# Nanobody mutations against a PPOX class F420-dependent enzyme

The target was a PPOX class probable F420-dependent enzyme from Actinomycetes.

Target sequence: MTALPEAARALVDAPEFAVLATGERHQCVMWVGRDGDELFMVTKDFRRQARDVAADPRVSVVLYARDKPQHYARIEGVARLESEGATALMDRLALAYTGAPHVVADPAQETSRVVLRITPDKVAVYGSPR

Starting nanobody, numbered sequentially rather than by an antibody scheme: QVQLQESGGGLVQAGGSLRLSCAASGSSISTFDVGWYRQAPGKLRELVAAIDDTGYTGYADSVKGRFTISRDNAKNTVYLQMNSLKAEDTAVYYCNAWVILGYGLYDYWGQGTQVTVSS

Modelled complex:
């Protein structure tokens, strides 16, 4: 595992939107969070990014500062799918991005959520935050 | 706000076919991922089929080759064609439409439609 530089942590914590690359050429915009220097995302098990990670765990993540897009991080690593804890992590992401937790009316309807947990092994930061 | 309405369920003999519809109103779901889930009494809900905004599809192993999911964005509707039905397919079928757009999370469920397959 590669430690995230402080500039990369700041982009995640802002929070900025992440572009996740999976498989050969699939890319999507995701909410992203972190526990220490490990990234997490929450998606549904039928989404292309979850299927791609199951087939090939190599991923790339790009985050850029919305008001200074020349300042960005590229994070490469290995993703794994976790079924436990997805609702709690979705609540954390919803709070960070929308200001309110994710409200679940029927917990059985959450059974398709999965965590993409990403361990960085290469990190590059470009530009200056200032 | 999106409302989802499932229809097309009912009683059918084994080997028969049904077509379920998930009609959306309020707003377009053309950019949403849509999944069909089913839940039999006493069991956890399981994903049956899903289609993303680009038309890519996925199926549970238990329904591959028998079920086909499709979307018609002009009608704001997603379909599940169920062929060669088995008793094991008996369940309430739910439609789910989901997307994250910017700072918004949109996650909608229908009320479900009963499918009962008699032997």
């Amino acid at each position: 595992m590669t430690a995230l530089p402080e500039a990369a942590r700041a982009l995640v914590d802002a929070p900025e939107f992440a572009v996740l690359a999976t498989g050969e050429r699939h890319q999507c915009v995701m909410w992203v969070g972190r526990d220490g220097d490990e990234l997490f995302m929450v998606t549904k098990d039928f989404r292309r990014q979850a299927r791609d990670v199951a087939a090939d765990p190599r991923v790339s993540v790009v985050l850029y500062a919305r008001d200074k897009p020349q300042h960005y991080a590229r994070i490469e690593g290995v993703a794994r799918l976790e079924s436990e804890g997805a609702t709690a992590l979705m609540d954390r992401l919803a709070l960070a991005y929308t200001g309110a937790p994710h409200v679940v009316a029927d917990p059985a309807q959450e059974t398709s959520r999965v965590v993409l947990r990403i361990t960085p092994d290469k990190v590059a930061v470009y530009g200056s935050p200032r | 706000q999106v409302q989802l309405q499932e229809s097309g369920g009912g009683l059918v003999q084994a080997g028969g076919s049904l077509r379920l519809s998930c009609a959306a109103s309020g707003s377009s779901i053309s950019t949403f991922d849509v999944g069909w889930y089913r839940q039999a009494p006493g069991k956890l809900r399981e994903l049956v089929a899903a289609i993303d905004d680009t038309g890519y599809t996925g199926y549970a192993d238990s329904v591959k080759g028998r079920f086909t999911i499709s979307r018609d964005n002009a009608k704001n509707t997603v379909y599940l064609q169920m062929n060669s039905l088995k008793a094991e397919d008996t369940a309430v079928y739910y439609c789910n439409a989901w997307v994250i757009l910017g700072y918004g999370l949109y996650d909608y469920w229908g009320q479900g439609t009963q499918v009962t397959v008699s032997s």

The binding changes and structures below are computer predictions for each variant, not measurements.

## p.Asn96Tyr

With p.Asn96Tyr, the binder was predicted to grip the target worse than the starting template did. Asn96, in CDR3, had hydrogen bonded to target Lys44. The mutant had no reliable pose, so I can only infer that a bulky ring suited this small polar site poorly.

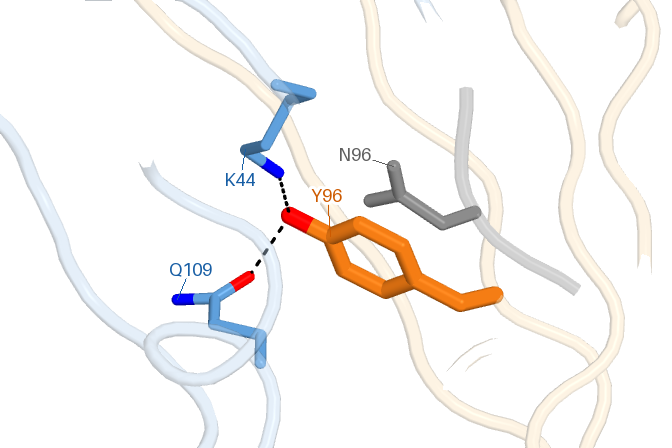
The p.Asn96Tyr site, with the old side chain gray, the new one orange, and target Lys44 and Gln109 blue. These views use one predicted model apiece and draw its polar contacts as dashes; the description keeps to bonds found in a majority of the models.

## p.Asp107Gly

Swapped into the template, p.Asp107Gly severely impaired predicted binding. This CDR3 aspartate had formed salt bridges with target Lys44 and Arg113, while lying near the like charge of target Glu110. The new contacts were uncertain, but glycine removes the polar side chain and loosens the backbone, and either could have mattered.

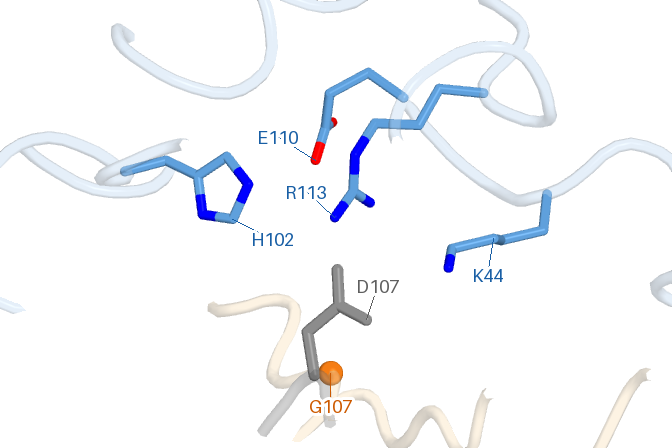
The p.Asp107Gly mutant laid onto the template's pose, with target Lys44, His102, Glu110 and Arg113.

## p.Tyr56Leu and p.Gly102Ser

The sequence containing p.Tyr56Leu and p.Gly102Ser was predicted to bind more loosely than the template. Tyr56 in CDR2 had rested against target Arg48, and the backbone of Gly102 in CDR3 had hydrogen bonded to target Trp31. The mutant could not be placed with confidence, and the effects of its two mutations could not be separated.

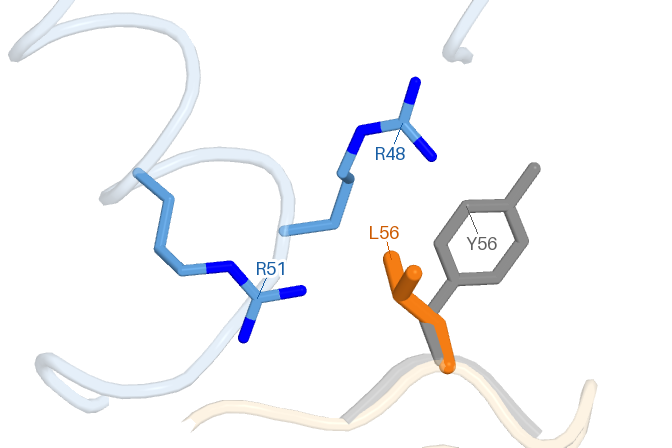
The p.Tyr56Leu mutation overlaid on the template's pose, beside target Arg48 and Arg51.

## p.Asp52Leu and p.Tyr56Phe

With p.Asp52Leu and p.Tyr56Phe, the binder's modelled grip was far worse than the template's. Both CDR2 residues had met target Arg48, Asp52 only glancingly. No dependable pose emerged. Removing a carboxylate and a hydroxyl beside an arginine may have left the loop too greasy, though neither mutation could be blamed individually.

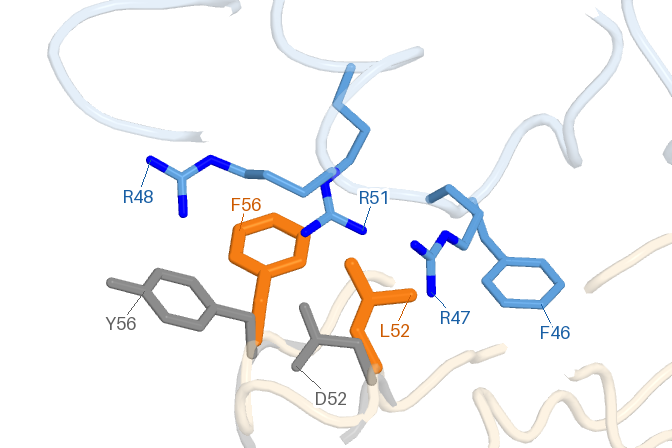
The p.Asp52Leu and p.Tyr56Phe mutations on the template's pose, with target Phe46, Arg47, Arg48 and Arg51.

## p.Val34Ile

Introduced into the template, p.Val34Ile left predicted binding about the same. Valine at this CDR1 position only grazed target Phe46, and so did isoleucine. The extra carbon was apparently tolerated without adding anything useful, and the mutation was not kept.

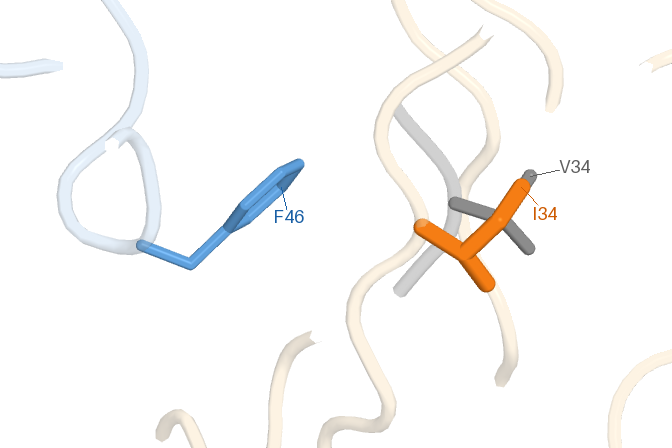
The p.Val34Ile site with target Phe46.

## p.Asp52Tyr

The sequence containing p.Asp52Tyr bound far more loosely than the template in the prediction. Binder Asp52 had only brushed target Arg48, too little contact to explain such a loss, and the mutant's placement was unclear. Perhaps a small acid suited this arginine-rich stretch of the target better than a large neutral ring.

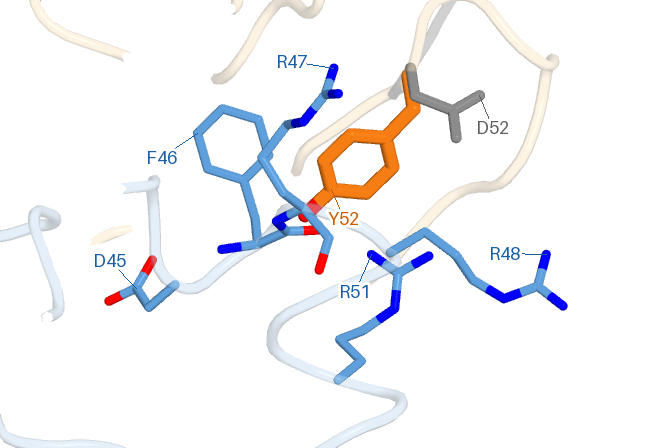
The p.Asp52Tyr mutant on the template's pose, among target Asp45, Phe46, Arg47, Arg48 and Arg51.

## p.Val34Leu

With p.Val34Leu, the binder was expected to grip worse than the template. Its Val34 had hardly touched target Phe46, and leucine gave no trustworthy pose, so contacts did not explain the result. Valine and the tolerated isoleucine both branch at the beta carbon, a shape that may have helped support CDR1.

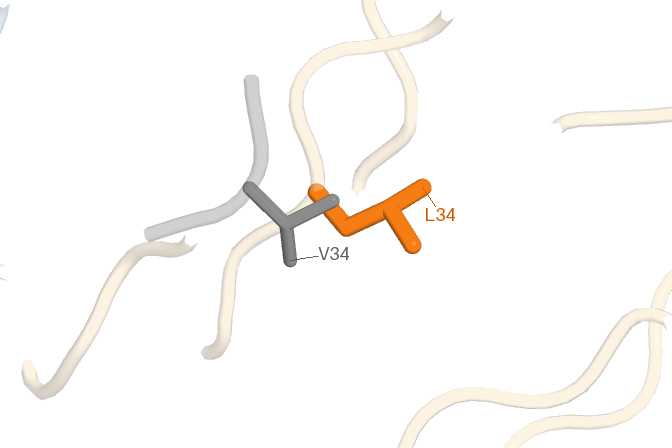
The p.Val34Leu site, with no target residue near enough to draw.

## p.Tyr56Ser

Swapped into the template, p.Tyr56Ser greatly boosted predicted binding. Tyrosine had simply leaned on target Arg48. Serine kept that contact and added hydrogen bonds to target Arg51 and the backbone of target Phe46.

The pose also shifted. Binder Asp33 gained a salt bridge with target Lys44, and framework Tyr37 moved from target Phe46 and Ser112 to target Ala108 and Gln109. Framework Leu47 also left target Phe46. My reading is that a short hydroxyl side chain let CDR2 settle into polar contacts that the long ring had prevented. This mutant became the template.

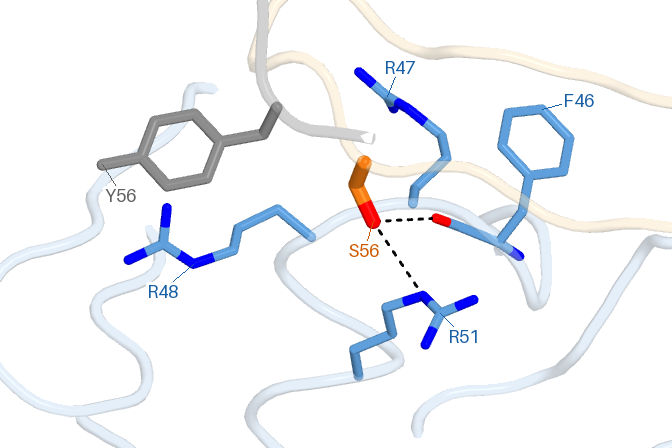
The p.Tyr56Ser site with target Phe46, Arg47, Arg48 and Arg51.

## p.Gly102Ser

The sequence containing p.Gly102Ser was computed to bind far more loosely than the new template. Binder Gly102 had offered a backbone hydrogen bond to target Trp31, and the serine version had no reliable placement. Glycine fits tight spaces and permits unusual backbone angles, either of which CDR3 may have needed. This mutation might also have contributed to the earlier loss alongside p.Tyr56Leu, although the template was different then.

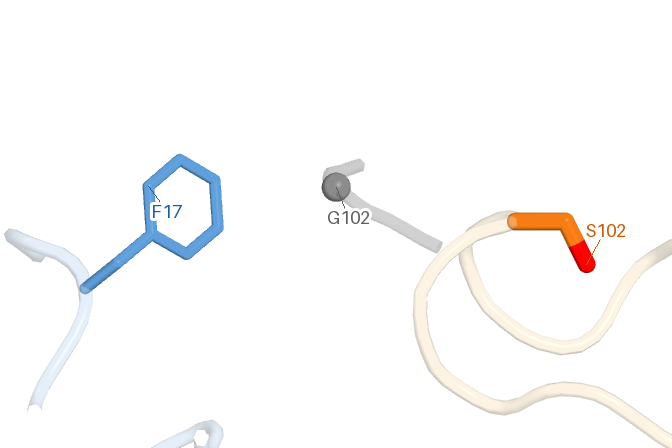
The p.Gly102Ser mutant overlaid on the template's pose, near target Phe17.

## p.Asp107Glu

With p.Asp107Glu, the predicted grip was far worse than the template's. In the shifted pose, binder Asp107 had hydrogen bonded to target Gln109. The longer glutamate instead formed salt bridges with target Lys44 and Arg113, close to the negative charge of target Glu110.

Binder Leu105 picked up target His102, but binder Asp33 lost its bridge to target Lys44, and binder Asp52 came away from target Phe46 and Arg47. The new salt bridges apparently did not make up for the repulsion and the losses elsewhere.

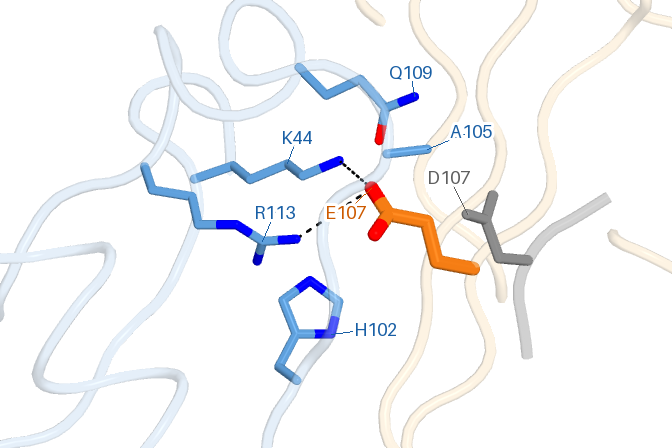
The p.Asp107Glu site with target Lys44, His102, Ala105, Gln109 and Arg113.

## p.Asp107Asn

Placed in the template, p.Asp107Asn improved modelled binding. Asparagine made a hydrogen bond to target Gln109, just as aspartate had, so the contacts alone did not explain the gain. It plausibly kept a useful size and polarity while shedding a negative charge in the neighbourhood of target Glu110. The mutation was carried forward with Ser56.

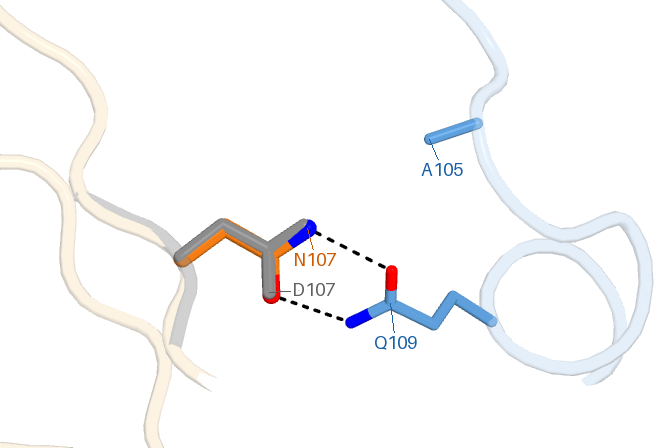
The p.Asp107Asn site with target Ala105 and Gln109.

## p.Asp52Met

The sequence containing p.Asp52Met was predicted to bind much more loosely than the template. By now binder Asp52 lay against target Phe46 and Arg47 and hydrogen bonded to the backbone of target Arg48. The mutant's pose was unresolved, but a long, nonpolar methionine would be a poor substitute in such a polar spot.

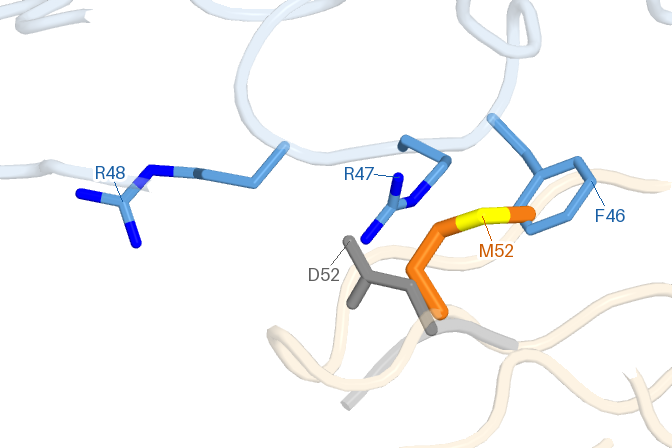
The p.Asp52Met mutant on the template's pose, with target Phe46, Arg47 and Arg48.

## p.Ala50Ser

With p.Ala50Ser, the binder's computed grip fell far below the template's. Ala50 in CDR2 had sat against the ring of target Phe46. No dependable pose showed what serine did, but it may have buried a hydroxyl without a hydrogen bonding partner where a plain methyl group had fitted.

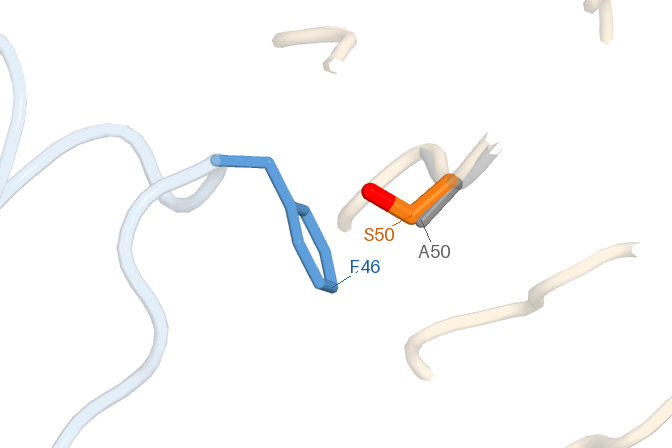
The p.Ala50Ser mutant laid onto the template's pose, beside target Phe46.

## p.Asp52Glu and p.Leu105Ile

Swapped into the template together, p.Asp52Glu and p.Leu105Ile severely impaired predicted binding. Binder Glu52 kept aspartate's contacts with target Phe46, Arg47 and Arg48 and added a salt bridge to that Arg47. However, binder Asp53 lost its own bridge to the same arginine, and binder Thr54 lost contact with target Arg48.

In CDR3, Leu105 had touched target Trp31 and Met90, whereas isoleucine reached only Met90. The loss could have come from a disturbed CDR2, thinner hydrophobic packing, or both.

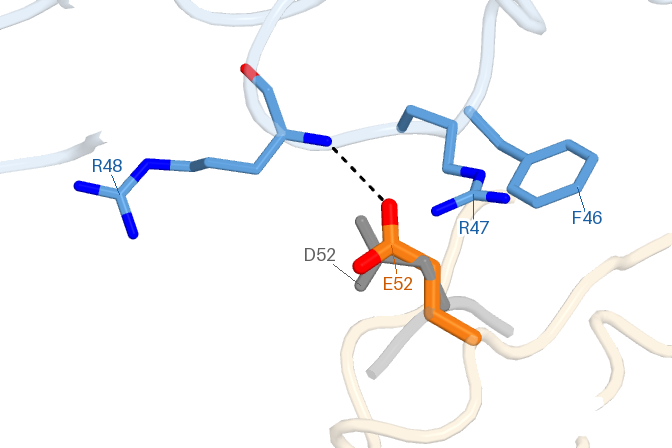
The p.Asp52Glu site with target Phe46, Arg47 and Arg48.

## p.Trp98Glu and p.Tyr103Phe

The sequence containing p.Trp98Glu and p.Tyr103Phe was predicted to bind more tightly than the template. Trp98 in CDR3 had lain against target Lys44 and Met90. Glutamate replaced that packing with salt bridges to target Lys44 and Arg113 and a hydrogen bond to target Gln109.

Binder Phe103 retained tyrosine's contacts with target Phe17 and Tyr97, and rested against target Arg66 instead of hydrogen bonding to it. Elsewhere, binder Asp33 gained packing against target Lys44, while framework Trp109 lost contact with target Asp106. Charge pairing is an attractive explanation, but neither mutation was tested alone. Both entered the template.

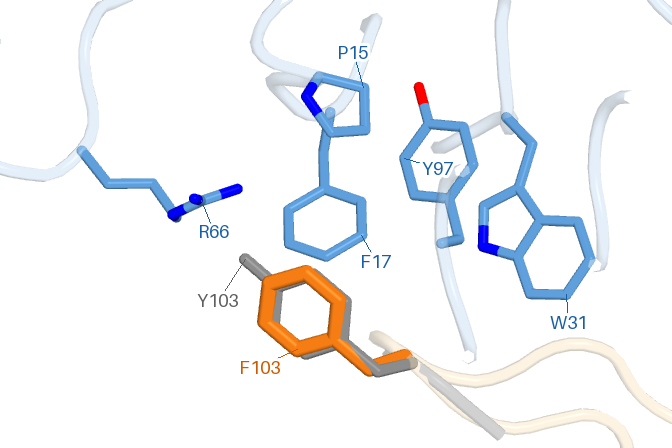
The p.Tyr103Phe site with target Pro15, Phe17, Trp31, Arg66 and Tyr97.

## p.Asp52Tyr and p.Glu98Asp

With p.Asp52Tyr and p.Glu98Asp, the binder was expected to grip far worse than the template. Its Asp52 had engaged target Phe46, Arg47 and Arg48, and its Glu98 had reached target Lys44, Gln109 and Arg113. The mutant could not be positioned reliably. Tyr52 had already done badly alone on an earlier template, making it a likely contributor, while the effect of shortening Glu98 remained unknown.

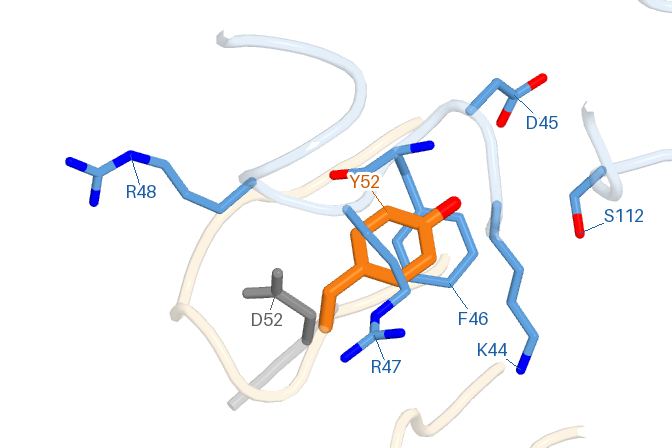
The p.Asp52Tyr mutation on the template's pose, with target residues including Lys44, Phe46, Arg47 and Arg48.

## The resulting design and what the target wants

The best design carried p.Tyr56Ser, p.Trp98Glu, p.Tyr103Phe and p.Asp107Asn. It had a confidently modelled interface and was predicted to bind far better than the starting nanobody.

Final sequence: QVQLQESGGGLVQAGGSLRLSCAASGSSISTFDVGWYRQAPGKLRELVAAIDDTGSTGYADSVKGRFTISRDNAKNTVYLQMNSLKAEDTAVYYCNAEVILGFGLYNYWGQGTQVTVSS

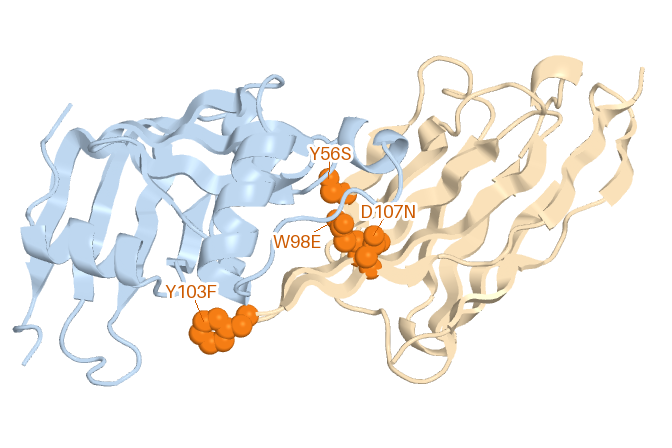
The whole final complex, with the target pale blue, the binder pale orange, and side chains that differ from the start as orange spheres.

The predictions favored acidic and small polar binder residues against the target's basic surface. Binder Asp33 paired with target Lys44 and Arg47, and binder Glu98 with target Lys44 and Arg113. Along target Phe46 to Arg48, CDR2 did best with a small nonpolar Ala50, a short acidic Asp52 and a hydrogen bonding Ser56. Neutral amides were preferred at binder positions 96 and 107, both finally bonding to target Gln109.

The favored CDR3 also covered a hydrophobic patch. Its Ile100 met target Trp31 and Met90, its Leu105 met target Met90, and its aromatic Phe103 met target Phe17, Arg66 and Tyr97. Binder Gly102 supplied the backbone bond to target Trp31.

In the binder, the predictions argued against replacing Asp52, putting serine at 50 or 102, or using tyrosine at 96, leucine at 34, or glycine or glutamate at 107. They also showed that a new salt bridge could accompany a large loss, so check what the neighbouring residues give up to make room for it.